Engineer: The target is a polyketide cyclase / dehydrase and lipid transport protein from Atopomonas, possibly just one domain of it.
Target sequence: MPCPEGFIRIHSQAEIACSPAELFHYVTTPARWKEWHHSSLRTGPGAEQPLGVGARFEEDIRAGAVNAHLHWHVDHVQPEQCWIARADGTLGIELTLRYDFTNAPNGVLFQRTLDYRSRHPLLHWLHRLVLRHKVEKESAQALRELQKQIAQGMHR
Starting binder, a minibinder: NDEDEEDEEDDERIIAAARIARPVGRRILAAARRAARRNGASPAARQEIADYEQLLEMVKNMLEHYTEELAEVRERMRRNQ

Folding the sequences together gives this model.
Amino acid sequence: MPCPEGFIRIHSQAEIACSPAELFHYVTTPARWKEWHHSSLRTGPGAEQPLGVGARFEEDIRAGAVNAHLHWHVDHVQPEQCWIARADGTLGIELTLRYDFTNAPNGVLFQRTLDYRSRHPLLHWLHRLVLRHKVEKESAQALRELQKQIAQGMHR
Amino acid sequence: NDEDEEDEEDDERIIAAARIARPVGRRILAAARRAARRNGASPAARQEIADYEQLLEMVKNMLEHYTEELAEVRERMRRNQ
């Protein structure tokens, strides 16, 4: 899927040593995002189970010095293959988050694609110049933490 | 190590960009406030002012956070020599 014009794409991937069903269940439960994606602080009610198309939920994030409040909705689900959600939030931030799950020799190749922008020009300029590097690092760290959580059985 | 050197560079760049963004944002906010006083503070004008106030607070927090982080990274690099 091509990146929409004017958006910044952050892509991360990792092989995760578990079944597609277990991984899908874990990462599509937004109330549990804080366990492996540490920028996620909390979610509002209704996010304590895997979410399907049309589900809506809120999330508070903190990434370094940036706090944001996001309103999410789930756009597309192919069980154990694909999950897509979109959000709008603080300072005109727009996000599309895509999870892809592919079979791998020792588990699942998990791919996380984040396309985002801010409609606020000064904030978008800061992201294009400097802040995207921190978002990239945080995204890669999240996948390493996900591997660790699953290897230790903490996802259950 | 290489991760610390990369973090140092990233933090230096963020601090430099925030130093540019702060006076730009202040000028835009001042202009928005002047326009609202002249034309009345419509809901859209109030939202624009609130957005720039929030953005300036964010830039201030960026400067504080990454200045502290840069100092920590540099101290860690000194200890590991």
Structures and binding effects here are all computed, none of them measured, so nothing below is an experimental finding.

Engineer: The first design carries D51S + Y66L, both on the binder's helix 2. Is the pair positive, negative or null for affinity?

Analyst: Negative, most likely, and by a wide margin. In the starting design, D51 packs against the target's H120 and Y66 lies against the target's K134. With both replaced, the model no longer settles on a reliable placement for the binder, so there are no new contacts to read. The pair removes a charge and a large aromatic ring, and either loss could matter; this design can't say which. The starting binder remains the working design.

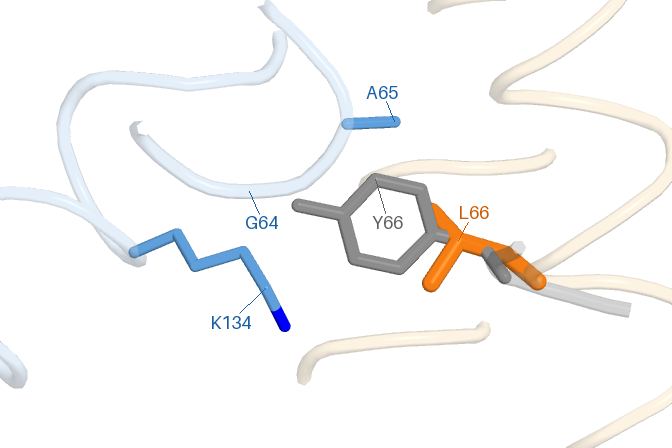
Close-up of Y66L near target residues G64, A65 and K134, with the old side chain in gray, the new one in orange and the target's residues in blue. Each close-up shows one of several predicted models, with close polar atoms joined by dashes; only those that persist from model to model count as bonds in the text.

Engineer: Say we put Q54E into helix 2 of the binder. Gain, loss, or no real change in binding?

Analyst: No real change is predicted. Q54 only grazes the target's T90 and L91, while E54 sits more firmly against L91. That extra contact seems to buy nothing, perhaps because a charged side chain has little to gain from a greasy leucine. The mutation isn't carried forward.

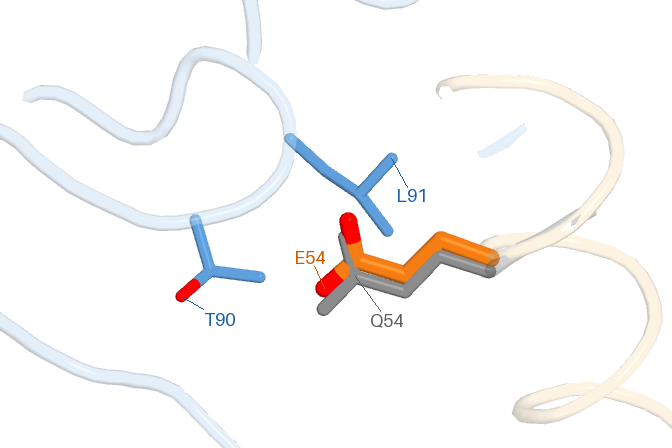
Close-up of Q54E beside target residues T90 and L91.

Engineer: One position along is L55. How does L55F look for binding?

Analyst: Promising: predicted binding improves. L55 packs on the target's L91, L122 and L123. F55 gives up L91 but keeps the other two and adds H120 and L126. Around it, the binder's Y52 now packs on L122 and D10 hydrogen-bonds to the target's H133, while A21 loses its contact with L122. A likely reason is that the larger aromatic ring fills more of this nonpolar patch. L55F joins the working design.

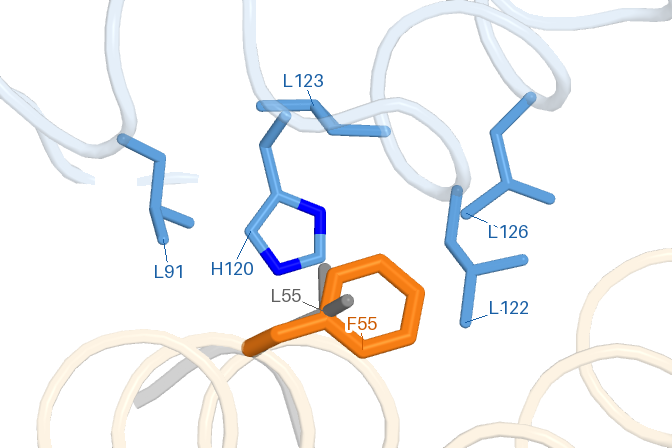
Close-up of L55F with target residues L91, H120, L122, L123 and L126.

Engineer: M62 is also on helix 2. Does M62W leave the binder binding the target better or worse than the working design?

Analyst: Worse, and the predicted drop is large. The contacts don't explain it: M62 packs on the target's L126 and L131, and W62 keeps both and adds L123. Tryptophan is much bulkier than methionine, so it may fit only at a cost that a contact list doesn't show. M62 stays.

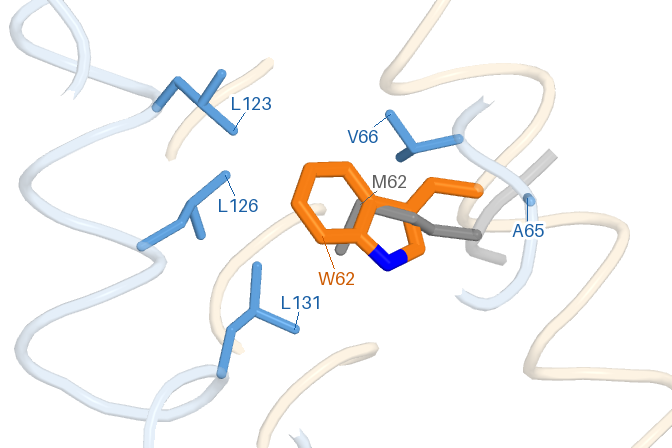
Close-up of M62W with target residues A65, V66, L123, L126 and L131.

Engineer: Should H65P, again on helix 2, be considered a gain-of-binding mutation?

Analyst: No, it is predicted to lose binding. H65 packs on the target's A65, and P65 has no steady contact with the target at all. The effects spread: E6 no longer packs on K137, I14 lets go of K134, and F55 loses H120. Some contacts appear in exchange, with I28 on L122, E48 on H120, and a hydrogen bond from D51's side chain to the backbone of L91. Proline fits poorly inside a helix, so a disturbed helix 2 is a reasonable suspicion. The working design keeps H65.

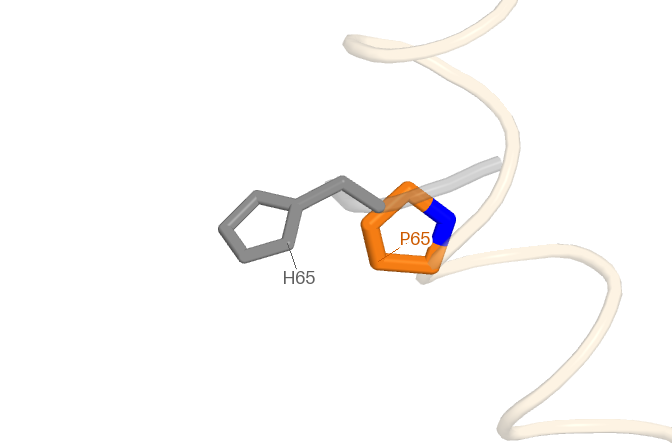
Close-up of H65P, with the old binder laid onto the new pose and no target residue close enough to be drawn.

Engineer: What about N61D on the same helix: positive, negative or null for affinity?

Analyst: Null, most likely. N61 lies at the margin of the interface, just brushing the target's A65, and D61 does the same. The hydrogen bond between the binder's D10 and the target's H133 disappears, with no predicted penalty. A small nonpolar alanine probably gives the added charge nothing to pair with. N61 is retained.

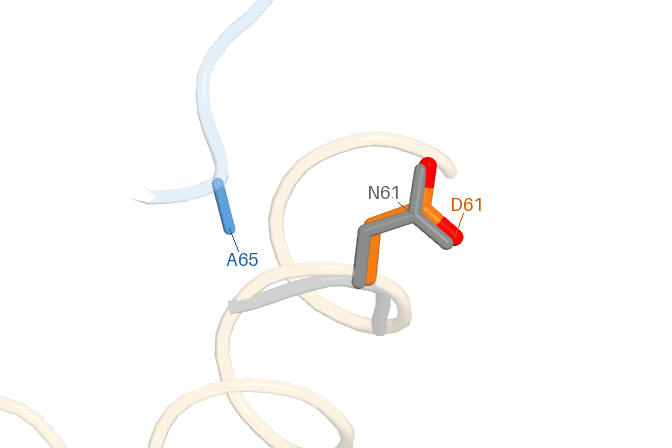
Close-up of N61D near target residue A65.

Engineer: Back to position 55, where the working design now has phenylalanine. Say we make F55M. Gain, loss, or no real change?

Analyst: A loss is expected. M55 still packs on the target's H120, L122 and L123, but it no longer reaches L126. Elsewhere, E6 stops packing on K137, and both V24 and Y52 come away from L122; A21's new contact with L122 is the only gain. Phenylalanine is now predicted to beat both leucine and methionine here, which suggests that the aromatic ring itself is useful. F55 stays.

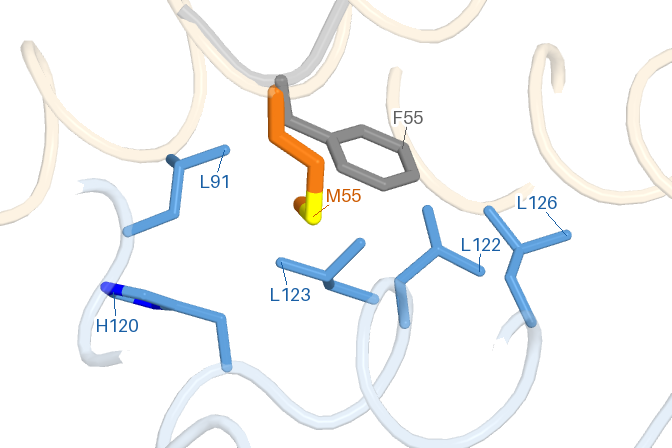
Close-up of F55M with target residues L91, H120, L122, L123 and L126.

Engineer: How does Y52F + E69L look for binding, with both mutations on helix 2?

Analyst: Poor; predicted binding deteriorates. F52 holds the same target residues as Y52, namely H120 and L122. The clearer change is at 69, where E69 forms a salt bridge with the target's K134 and L69 finds no steady partner. H65 picks up a contact with G64. Losing a charge pair is a plausible cause, but the two mutations come together, so Y52F can't be cleared. Neither is carried forward.

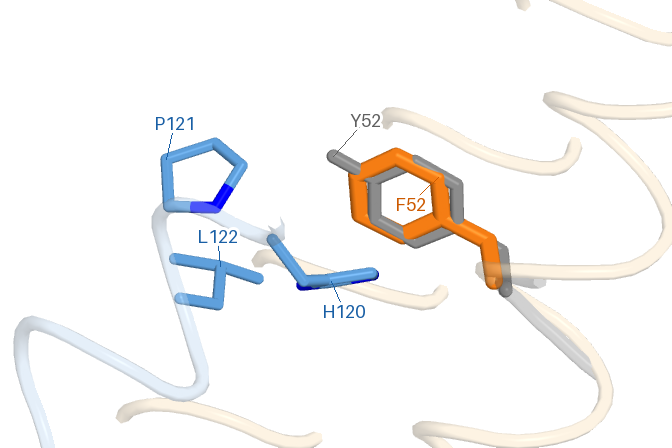
Close-up of Y52F with target residues H120, P121 and L122.

Engineer: Next is V59N + M62Q, also on helix 2. Is the binder better or worse than the working design?

Analyst: Worse, by prediction. V59 skims the target's L126, and N59 loses even that. M62 packs on L126 and L131, whereas Q62 leaves both and rests on A65. A21 also loses L126. There are gains: Q54 packs on T90, M58 on L91, and Y66's side chain hydrogen-bonds to the backbone of G64. They don't appear to make up for putting two polar side chains beside leucines, though the design can't divide the blame between them. V59 and M62 both stay.

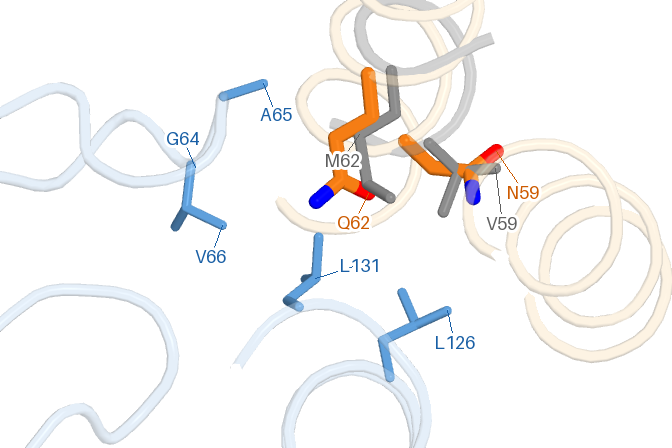
Close-up of M62Q and V59N with target residues G64, A65, V66, L126 and L131.

Engineer: Position 54 again, this time with Q54L. Is it a gain-of-binding mutation?

Analyst: Yes, it is predicted to gain binding. In the current working design Q54 packs on the target's L91, and L54 packs on the same residue. M58 now joins it there, while the hydrogen bond from D10 to H133 is lost. A nonpolar side chain is a more natural partner for leucine than glutamine or glutamate, which may be why this change helps and Q54E doesn't. The working design now has L54 alongside F55.

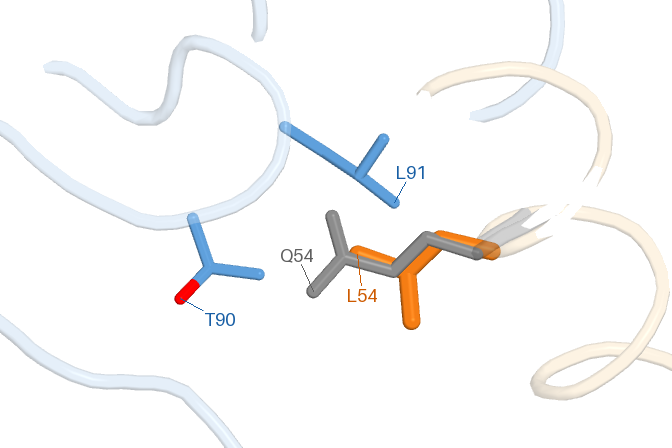
Close-up of Q54L beside target residues T90 and L91.

Engineer: Over to helix 1 and A18R. Positive, negative or null for affinity?

Analyst: Negative, most likely, and strongly so. A18 is small and only lightly touches the target's L126. With R18, the model finds no placement it can trust. A long, charged side chain probably has no comfortable room where an alanine sits next to a leucine. A18 stays.

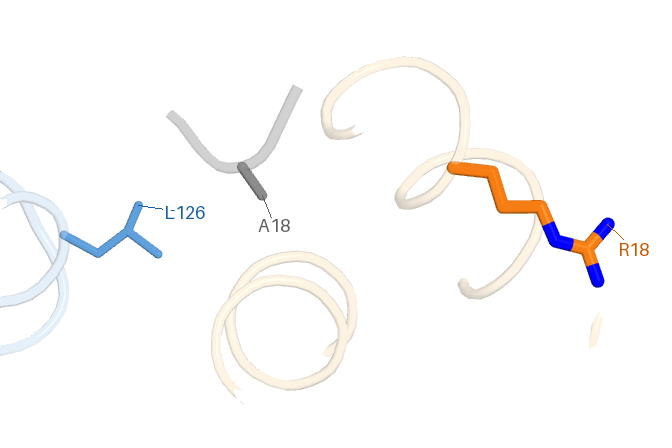
Close-up of A18R, with the variant laid onto the earlier design's pose, near target residue L126.

Engineer: Say I28T goes into helix 1. Gain, loss, or no real change?

Analyst: No real change is predicted. I28 has a faint contact with the target's L122, and T28 has none that lasts. Other contacts go too: R13 loses its packing on V130 and its side chain's hydrogen bond to the backbone of L129, and M58 leaves L91. Since the prediction holds level, none of these looks critical. I28 is kept.

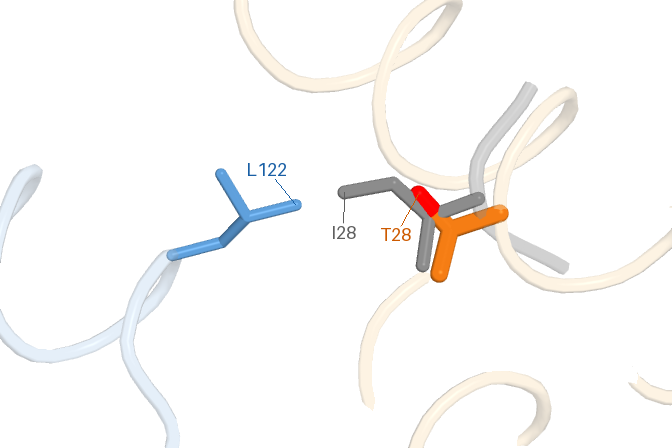
Close-up of I28T near target residue L122.

Engineer: How does A17M + A21Q look, with two larger side chains on helix 1?

Analyst: Poor; binding is predicted to weaken, even though several contacts are added. A17 packs on the target's W125 and V130; M17 keeps V130 but swaps W125 for L126 and L129. Q21 holds L126, adds L122, and its side chain hydrogen-bonds to the backbone of L122. E6 also gains a salt bridge with K137. Against that, I20 loses W125 and F55 loses L126. The added bulk may be crowding out neighbors that already fit, but the pair doesn't show which mutation is responsible. Both alanines stay.

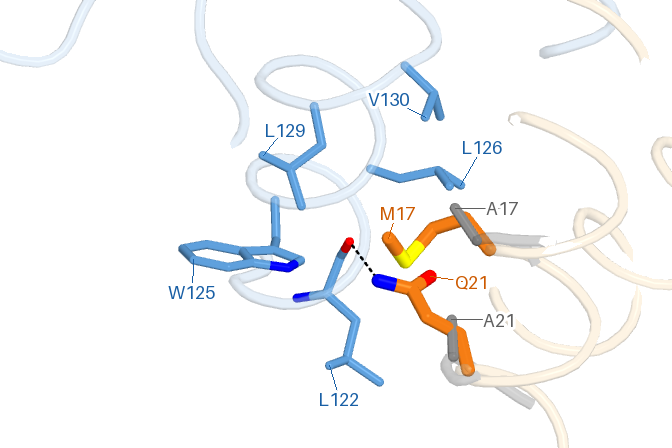
Close-up of A17M and A21Q with target residues L122, W125, L126, L129 and V130.

Engineer: P23V + A35R are both on helix 1. Does the pair leave the binder better or worse than the working design?

Analyst: Better, by prediction, although neither position has a steady contact with the target before or after. Elsewhere, F55 gains L91, while R13 loses V130 and the backbone of L129. Those shifts don't clearly account for the result. Valine suits a helix better than proline, so a steadier binder is one possibility, but the credit can't be split between the two. Both mutations enter the working design.

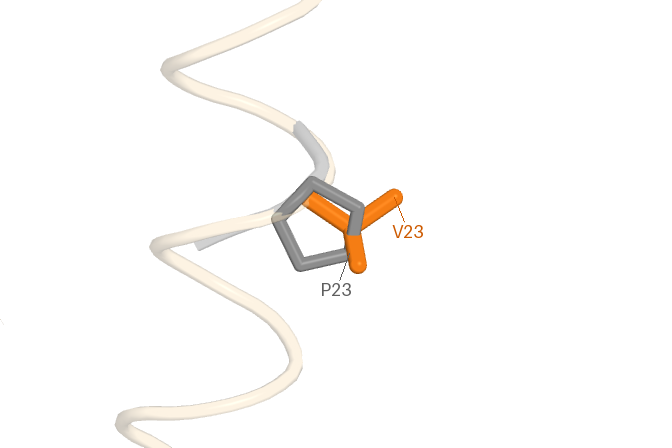
Close-up of P23V, with no target residue close enough to be drawn.

Engineer: Position 51 returns with D51N. Is this a gain-of-binding mutation?

Analyst: No, binding is predicted to be neutral. In the working design D51 packs on the target's L91, and N51 does the same. The two side chains are similar in size, and the negative charge appears to add little beside a leucine. D51 stays.

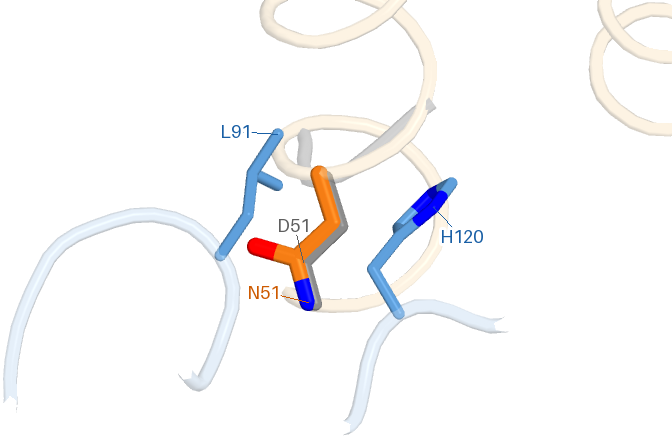
Close-up of D51N with target residues L91 and H120.

Engineer: And L54M, at the position that now holds leucine: positive, negative or null?

Analyst: Null, most likely. M54 packs on the target's L91 just as L54 does. Both side chains are nonpolar and of similar size, so they may simply be interchangeable here. L54 stays.

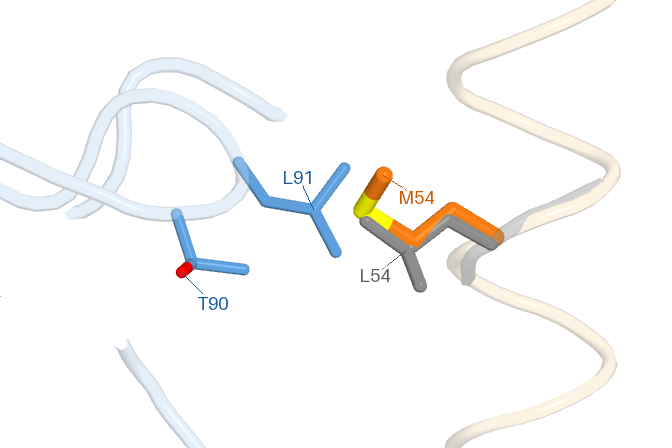
Close-up of L54M beside target residues T90 and L91.

Engineer: Which design stands as the best overall, and how does it compare with the start?

Analyst: The best is the working design with L55F + Q54L + P23V + A35R, predicted to bind far better than the starting binder.
Final binder sequence: NDEDEEDEEDDERIIAAARIARVVGRRILAAARRRARRNGASPAARQEIADYELFLEMVKNMLEHYTEELAEVRERMRRNQ

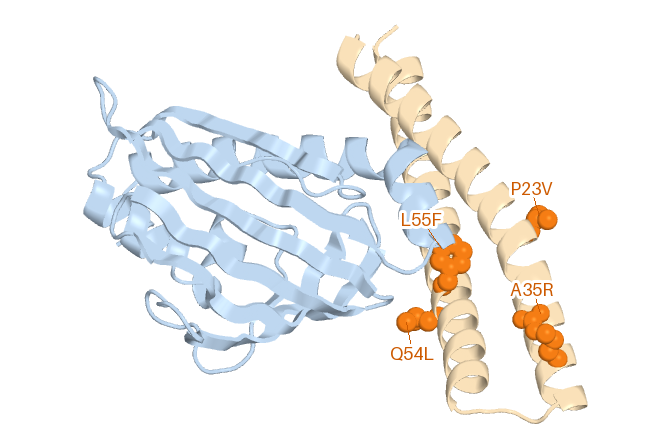
The whole final complex, with the target in pale blue, the binder in pale orange and the side chains that differ from the start as orange spheres.

Engineer: So what does this target want from a binder?

Analyst: The predictions favor two helices laid over a greasy patch edged with positive charge. On helix 2, position 55 is the best supported: phenylalanine is favored over leucine and methionine, and it meets L91, H120, L122, L123 and L126. Position 54 wants a nonpolar side chain against L91; leucine and methionine look equal, and glutamate gains nothing over glutamine. Position 62 favors methionine, facing V66, L126 and L131. Tryptophan is predicted to be far worse there, and glutamine also falls short, though only as tested with V59N.

On helix 1, I14, A17, I20, A21 and V24 cover the stretch from L122 to K134. Small residues look right where the helix runs close: arginine at 18 is predicted to be very costly, and enlarging 17 and 21 together also hurts.

The target's lysines call for acids. D7 and D10 pair with K137, and D11 and E69 with K134. Only E69 is tested, and its loss comes with Y52F, so that lesson is tentative. Y66 also touches K134, but its one replacement is paired with D51S.

The things to avoid are proline at 65, oversized side chains in tight spots, and polar ones facing the leucines. Positions 28, 51 and 61 tolerate the single changes I28T, D51N and N61D, so they offer some freedom. P23V + A35R is a reminder that residues away from the target can matter too, even when the contacts don't show why.